Varying an antibody Fv against a DUF2528 family protein

A helical leucine on the target, a DUF2528 family protein, sits where the antibody's two variable domains meet, touched by a loop from each. Around it lie strands, loops and a few positively charged side chains. All structures and binding effects described here are computed, with nothing measured.

Target sequence: MSNIKTYAVKATWFNDAEVTLQVDLDLLTTELATEINTFWSSADSRLAAEDDDVVRAVIRMFGARAISLAMEQGGWDFSNQAYVVGLRTAQEVIDSYGEGWPNAKDLGISVIHAAAESVGFDDVELEAA

Starting Fv: VH: QVQLQESGPGLVKPSQTLSLTCSFSGFSFDDDGAGVGWIRQPSGKGLEWLAHIDWNDKKLYNPSLKSRLTISKDTSKNQVSLKITSVTAADTAVYFCAHVRLSLLVFDYWGQGTLVTVSS VL: DIQMTQSTSSLSASVGDRVTITCRASQSVDDYLNWYQQKPGKAVKLLIYYADSLESGVPSRFSGSGSGTDYTLTISSLQQEDFATYFCQQNYEFPLTFGQGTKLEIK

A model of the two together, with the target as the first chain:
């Protein structure tokens, strides 16, 4: 049972943008994570940032993309439907890459909570340089 | 090793409140992002999902029973409770608790069930 | 609510037979369909999730197939320990709902 772990991926710049991921480590193996990480540029940098833990590097990469997608889509708030759409949301994140990732059911990552807001007109100020 | 065990009153009189407890080990709400659900089975009949609760204290109820159900958890004791008010003979069933794999909303580990009979 | 129908409530078969159990949803469940095994005195066991993915530790003689509204659990060569009741369950939307069950009995 204990190969399912929960991770929080949080934006470092402001406010409460975050996703909570549930990961099945029997599916997201070291072998699969290595294939995903090495498919994309900057593989060595991501690996180094996670102390040579390639599984963590892939989870972090996925979470960062999920937050970006949520913001692009006008924000996500999982208060009412997070469970039924978790694997669907994971598939949407994968699809935004276009390639280099297996289907969500084979990846082992699901989005079980998300809170991310888009940046709107009222959230910014104009200043002359 | 994930294990779940239901405990309940065995016999409940009509119109009373049925209280059930699920005690579990091998996972926790604090560490594993867990969910726990309740499913029942009347004698010789199919399975009916009742409710589940997750690590973030989000609660979901079967709408057909929602006004009668209350689910809660005690994270420090690794327990989940279910109450069903105003019971009738239709509530006679074996009651199961089960671990919910939240990513897929499947019940991957079940208790063995506890029989509750509603009888005057 | 999505109704799950297992049209056969009881099925007789012999050891070694290929057995199929069917499940129909009242609307498309987009492969969000799981299969469980129930034996008297034992905890219910998850067999198949997401229509065709085999749960860890489940023998390879079990397989799932189907799409949309129609799904099938297949046991390729029935063993003595496979005599049980089998339930499908949809997790496409709440409330989560189960089929009525198909009891597999010795012929």
């Amino acid at each position: 049972m204990s190969n399912i772990k929960t991770y929080a991926v949080k934006a470092t710049w402001f406010n409460d943008a975050e996703v909570t991921l549930q990961v099945d480590l029997d599916l997201l193996t070291t072998e699969l994570a290595t294939e995903i990480n090495t498919f994309w540029s900057s593989a060595d940098s991501r690996l180094a940032a996670e102390d040579d833990d390639v599984v963590r590097a892939v989870i972090r990469m996925f979470g960062a993309r999920a937050i970006s997608l949520a913001m692009e889509q006008g924000g996500w708030d999982f208060s009412n439907q997070a469970y039924v759409v978790g694997l669907r949301t994971a598939q949407e994140v994968i699809d935004s890459y276009g390639e280099g990732w297996p289907n969500a059911k084979d990846l082992g990552i699901s989005v079980i909570h998300a809170a991310a807001e888009s940046v709107g007109f009222d959230d910014v100020e104009l200043e002359a340089a | 090793q994930v294990q779940l065990q239901e405990s309940g009153p065995g016999l409940v009189k009509p119109s009373q409140t049925l209280s059930l407890t699920c005690s579990f080990s091998g996972f926790s709400f604090d560490d594993d992002g867990a969910g726990v659900g309740w499913i029942r089975q009347p004698s010789g009949k199919g399975l009916e999902w009742l409710a589940h609760i997750d690590w973030n204290d989000k609660k979901l109820y079967n709408p057909s029973l929602k006004s009668r159900l209350t689910i809660s958890k005690d994270t420090s004791k690794n327990q989940v409770s279910l109450k069903i008010t105003s019971v009738t003979a239709a509530d006679t069933a074996v009651y199961f608790c089960a671990h919910v794999r939240l990513s897929l909303l499947v019940f991957d580990y079940w208790g063995q069930g506890t029989l509750v009979t509603v009888s005057s | 609510d999505i109704q799950m129908t297992q049209s056969t409530s009881s099925l007789s078969a012999s050891v070694g037979d290929r057995v199929t159990i069917t499940c129909r949803a009242s609307q498309s469940v987009d492969d969000y369909l799981n299969w469980y095994q129930q034996k008297p005195g034992k905890a219910v066991k998850l067999l198949i999730y997401y229509a065709d993915s085999l749960e860890s530790g489940v023998p390879s003689r079990f397989s799932g197939s189907g799409s949309g509204t129609d799904y099938t659990l297949t046991i390729s060569s029935l063993q003595q320990e496979d005599f049980a009741t089998y339930f499908c369950q949809q997790n496409y939307e709440f409330p989560l709902t189960f089929g009525q069950g198909t009891k597999l009995e010795i012929k």

Binder residues carry HC for the heavy chain or LC for the light chain, and unprefixed residues belong to the target. Numbering runs sequentially along each chain and follows no antibody scheme. Each round alters the incumbent, the best design so far, and is judged against it.

Round 1 makes HC S103→G in CDR-H3, which is predicted to enhance affinity greatly over the start. The serine's backbone hydrogen bonds to Q22 and S110. Glycine keeps the Q22 bond and trades the other for bonds to the backbone of G86 and L87, while LC F94 loses contact with V84. Having no side chain probably lets the loop settle closer to the helix. This variant becomes the incumbent.

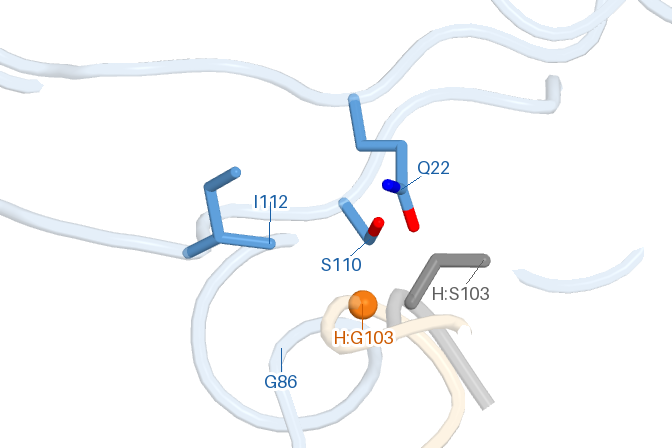
HC S103→G near Q22, G86, S110 and I112, with the old side chain gray, the new one orange and target residues blue. These views use one predicted model apiece and draw its polar contacts as dashes; a bond that most other predictions lack is treated as absent in the text.

In round 2, with HC G103→Y in place, predicted binding falls sharply. The variant cannot be placed reliably on the target, so there are no new contacts to compare. A plausible reading is that an aromatic ring cannot fit where the backbone approaches so closely. Glycine stays.

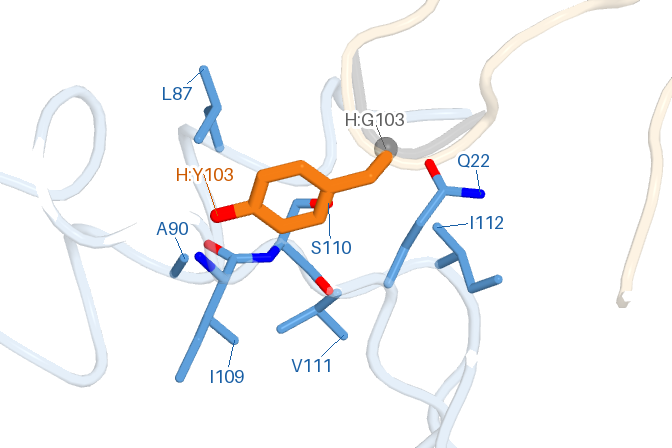
HC G103→Y laid onto the earlier design's pose, among Q22, L87, S110 and I112.

Round 3's variant, HC D32→Y + HC D54→P + HC W55→Y, underperforms the incumbent in modelled binding. In CDR-H1, HC Y32 rests against T6 and T20, replacing a backbone hydrogen bond to T6. In CDR-H2, proline gives up the aspartate's hydrogen bond to Y83, and HC Y55 only grazes I112 and H113, whereas tryptophan lies against T20 and H113. The CDR-H2 losses look the likelier cause, but this round cannot separate the changes. None is kept.

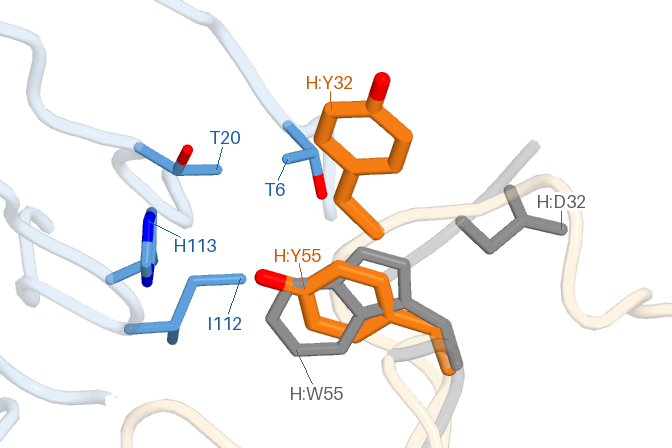
HC D32→Y + HC W55→Y near T6, T20, I112 and H113, with the old binder laid onto the new pose.

Round 4 tries HC L104→Y in CDR-H3, and the prediction is higher affinity than the incumbent's. Leucine and tyrosine both lean on L87, so that contact does not explain the gain. Tyrosine offers a broader surface and a hydroxyl, which may suit a site that mixes greasy and polar groups. The change is carried forward.

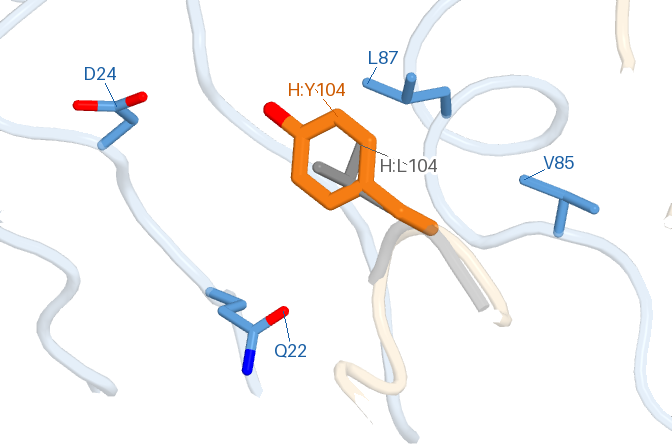
HC L104→Y beside Q22, D24, V85 and L87.

In round 5, with HC R101→L + LC N91→I + LC Y92→W in place, computed binding rises. In CDR-H3, the arginine's contact with I4 gives way to a leucine contact with M1. In CDR-L3, isoleucine makes less contact with V85 than asparagine does, while tryptophan keeps both the packing and the backbone hydrogen bond with R88.

The whole pose also shifts. HC Y104 reaches M1, and the backbones of HC Y61 and HC G103 bond to Y83 and S110 respectively, while CDR-H2 gives up contacts with T20 and F78 and a hydrogen bond to H113. Better burial of the hydrophobic M1 may contribute, though no single change can take the credit. All three enter the incumbent.

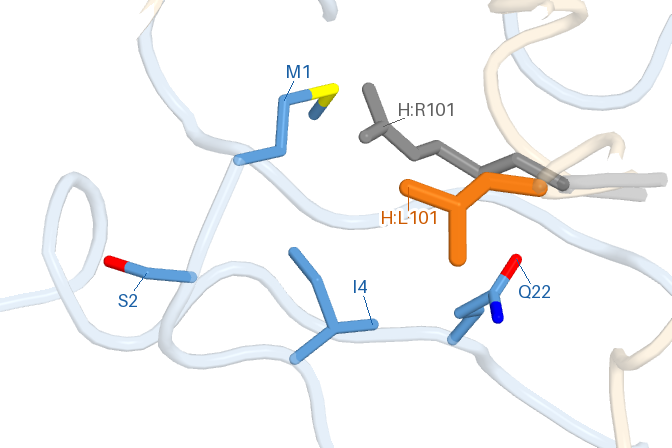
HC R101→L near M1, S2, I4 and Q22.

Round 6's variant, HC L60→M + HC Y104→S + LC Y32→L, trails the incumbent in predicted binding. Methionine in CDR-H2 keeps the leucine's contact with Y83. By now HC Y104 nestles among M1, I4, Q22, L87 and S110 and hydrogen bonds to the backbone of Q22, V23, D24 and G108, whereas serine merely brushes Q22. In CDR-L1, LC Y32 spans V85, L87, R88 and K105, and leucine retains only L87. Removing both rings probably costs more than a few new contacts elsewhere repay. The incumbent stands.

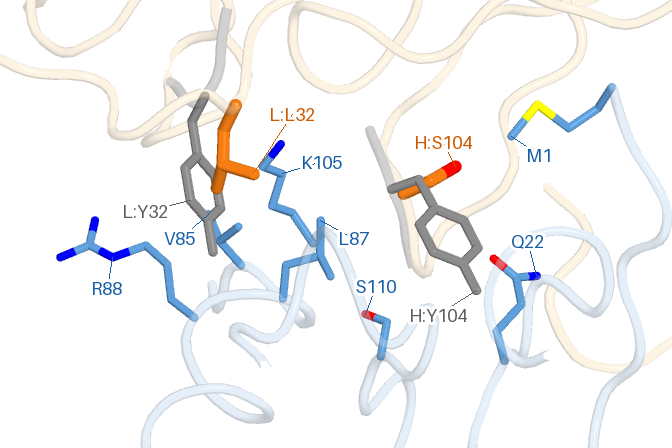
HC Y104→S + LC Y32→L with M1, Q22, V85, L87, R88, K105 and S110.

Round 7 brings HC D32→P + HC L60→Q + LC Y50→W, a combination expected to reduce affinity. Proline keeps the contacts with T6, and glutamine still meets Y83. The CDR-L2 tryptophan adds M1 and L27 to the tyrosine's partners, L87 and K105. These contacts do not account for the loss, a reminder that touching more residues need not improve a design. The changes are dropped.

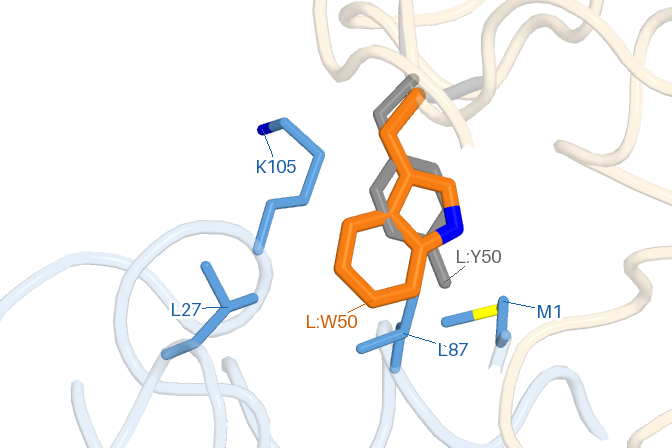
LC Y50→W among M1, L27, L87 and K105.

In round 8, with HC W55→L + LC Y32→Q + LC E55→V in place, modelled binding drops steeply. Leucine lets go of I112 and H113, glutamine reduces the tyrosine's broad footprint to a glancing touch on R88, and valine in CDR-L2 cannot make the glutamate's hydrogen bond to the M1 backbone. The pose moves, with HC L60 and HC Y61 sliding from Y83 to Q81. Loosening several separate footholds at once may explain the size of the drop. The incumbent is unchanged.

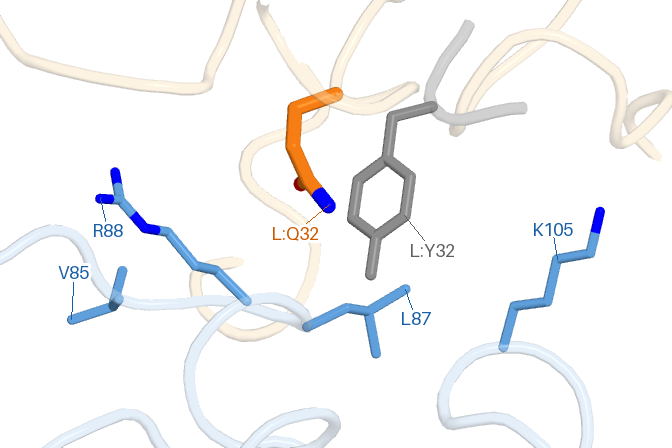
LC Y32→Q beside V85, L87, R88 and K105.

Round 9's variant, LC E93→D in CDR-L3, roughly parallels the incumbent in computed binding. Glutamate only skims V85 and R88, while the shorter aspartate forms a salt bridge with R88. Charged groups must shed water to pair up, which may cancel the benefit here. Glutamate is retained.

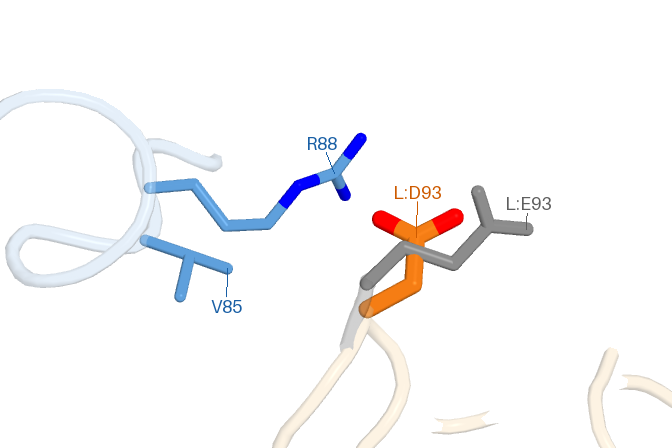
LC E93→D near V85 and R88.

Round 10 changes the next residue, LC F94→I, and is predicted to lower affinity. Phenylalanine lies against Y83 and V85, but isoleucine finds no lasting partner, and the backbone bond from HC Y61 to Y83 disappears too. Both side chains are hydrophobic, so the difference probably lies in how their shapes fit this target loop. Phenylalanine stays.

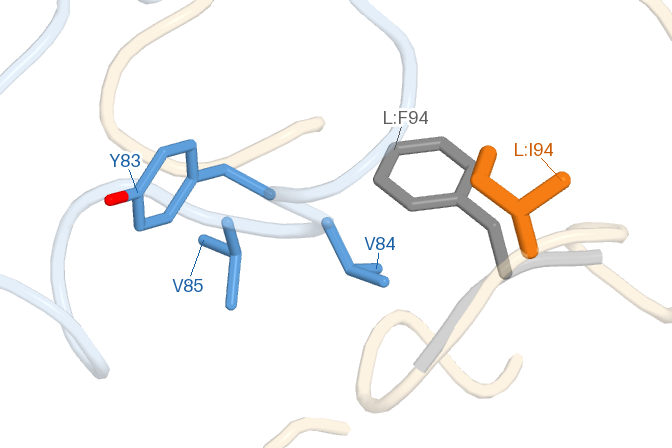
LC F94→I beside Y83, V84 and V85.

In round 11, with HC D32→Y alone in place, predicted binding stays about level. Either residue touches T6 and bonds to it through the backbone, which may be why the side chain matters little. This supports suspecting the CDR-H2 changes in round 3, although the incumbent has changed since then. Aspartate remains.

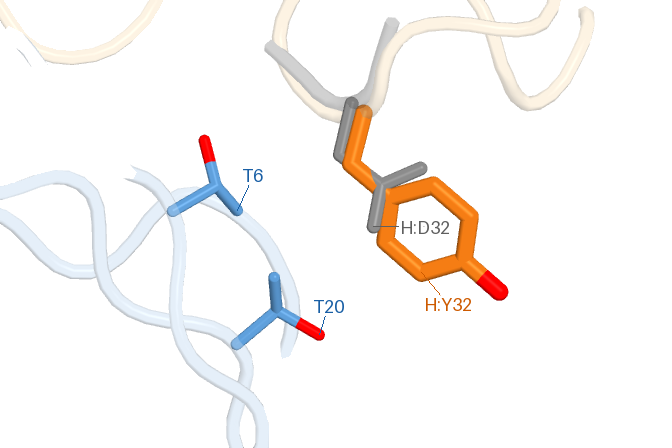
HC D32→Y near T6 and T20.

Round 12's variant, HC Y104→R, falls far short of the incumbent in modelled binding. Arginine gains a salt bridge with D24 but forfeits the tyrosine's packing and its hydrogen bonds to the target backbone. HC L60 and HC Y61 also lose Y83, and HC V106 loses M1. A flexible charged chain seems a poor substitute for a ring in this partly hydrophobic pocket. Tyrosine is kept.

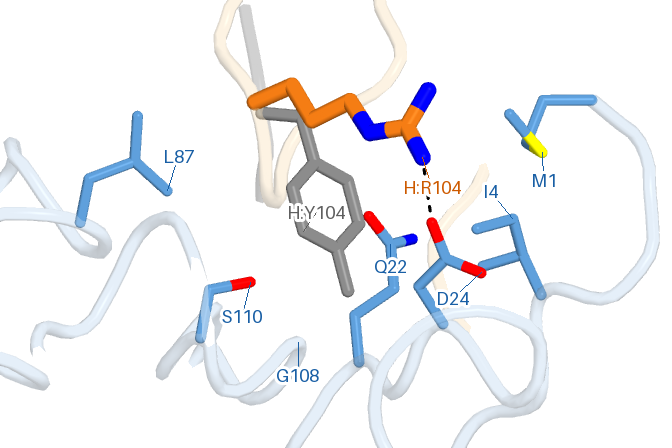
HC Y104→R among M1, I4, Q22, D24, L87, G108 and S110.

Round 13 makes LC W92→Q, which is expected to weaken affinity relative to the incumbent. Tryptophan lies against R88 and bonds to it through the backbone, whereas glutamine offers only a hydrogen bond. Aromatic faces pair well with arginine's flat, charged end, so the lost packing may matter. The effects also spread: HC Y104 loses I4 and its bond to Q22, and the contacts around Y83 rearrange. The change is set aside.

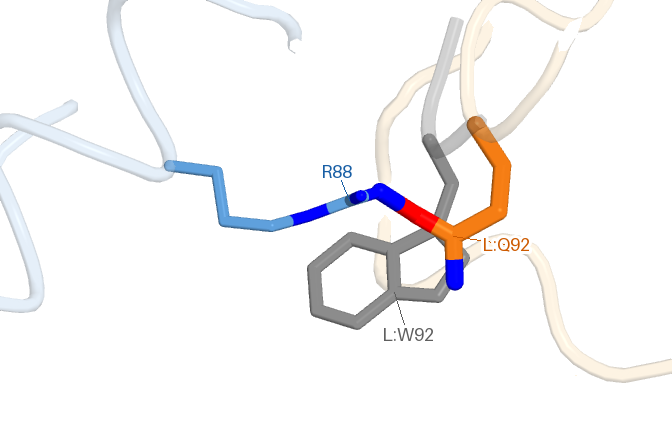
LC W92→Q next to R88.

In round 14, with HC G103→S restoring the starting residue, computed binding falls a long way. Glycine's backbone at this stage bonds to Q22 and S110. Serine keeps the Q22 bond and adds another through its side chain, but loses S110, and neighbouring HC Y104 loses I4 and its own bond to Q22. Together with rounds 1 and 2, this suggests that even a small side chain disturbs how the loop sits. Glycine holds its place.

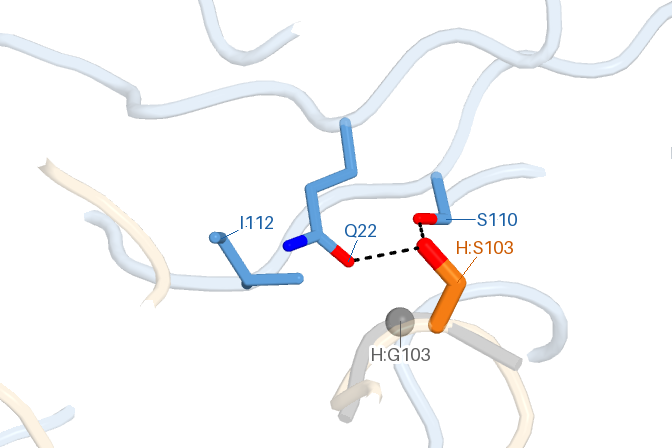
HC G103→S near Q22, S110 and I112.

Round 15's variant, HC L60→I + LC W92→Q + LC F94→V, about matches the incumbent in predicted binding. Isoleucine reaches Q81 as well as Y83, glutamine again only hydrogen bonds to R88, and valine keeps Y83 while losing V85. Because LC W92→Q alone is unfavourable, its companions appear to compensate, perhaps through the new contacts of HC I60 and HC K58 with Q81. Their shares cannot be separated, and the incumbent stays.

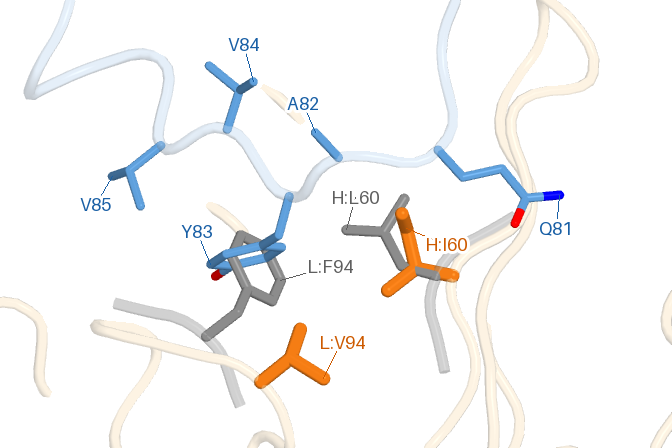
HC L60→I + LC F94→V along Q81, A82, Y83, V84 and V85.

The best design overall is the one from round 5, carrying HC R101→L + HC S103→G + HC L104→Y + LC N91→I + LC Y92→W. It is predicted to bind far better than the start, and its interface is modelled with confidence.

Final Fv: VH: QVQLQESGPGLVKPSQTLSLTCSFSGFSFDDDGAGVGWIRQPSGKGLEWLAHIDWNDKKLYNPSLKSRLTISKDTSKNQVSLKITSVTAADTAVYFCAHVLLGYLVFDYWGQGTLVTVSS VL: DIQMTQSTSSLSASVGDRVTITCRASQSVDDYLNWYQQKPGKAVKLLIYYADSLESGVPSRFSGSGSGTDYTLTISSLQQEDFATYFCQQIWEFPLTFGQGTKLEIK

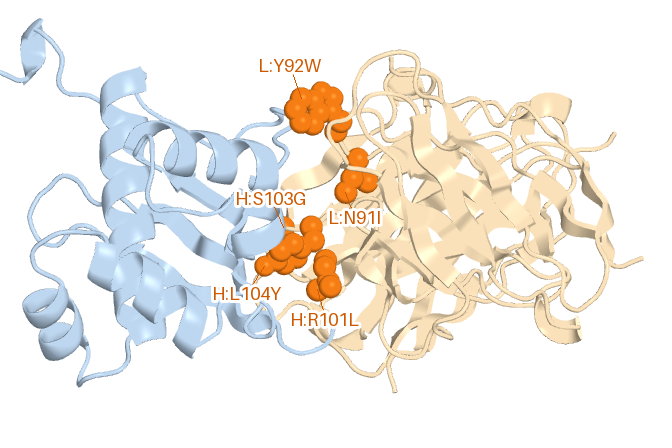
The whole final complex, with the target pale blue, the binder pale orange and side chains that differ from the start as orange spheres.

Against this target, the predictions favor above all a close-fitting CDR-H3. That means HC G103, whose bare backbone approaches Q22 and S110, followed by HC Y104, which combines packing among M1, I4 and L87 with hydrogen bonds to the target backbone. Around this core they favor aromatic side chains: LC W92 against R88, and LC F94 against Y83 and V85, although one combination replaces both at little predicted cost. LC Y32 across L87 and its neighbours, HC W55 on I112 and H113, and hydrophobic HC L101 on M1 also look useful, with the caution that they are only ever changed in groups.

The predictions argue against adding a side chain at HC 103, putting arginine at HC 104, or stripping rings from the interface without compensation. HC 32 and LC 93 tolerate the single changes tried. A new salt bridge is not enough here to raise predicted affinity, which seems to depend more on backbone fit and well-seated aromatic rings.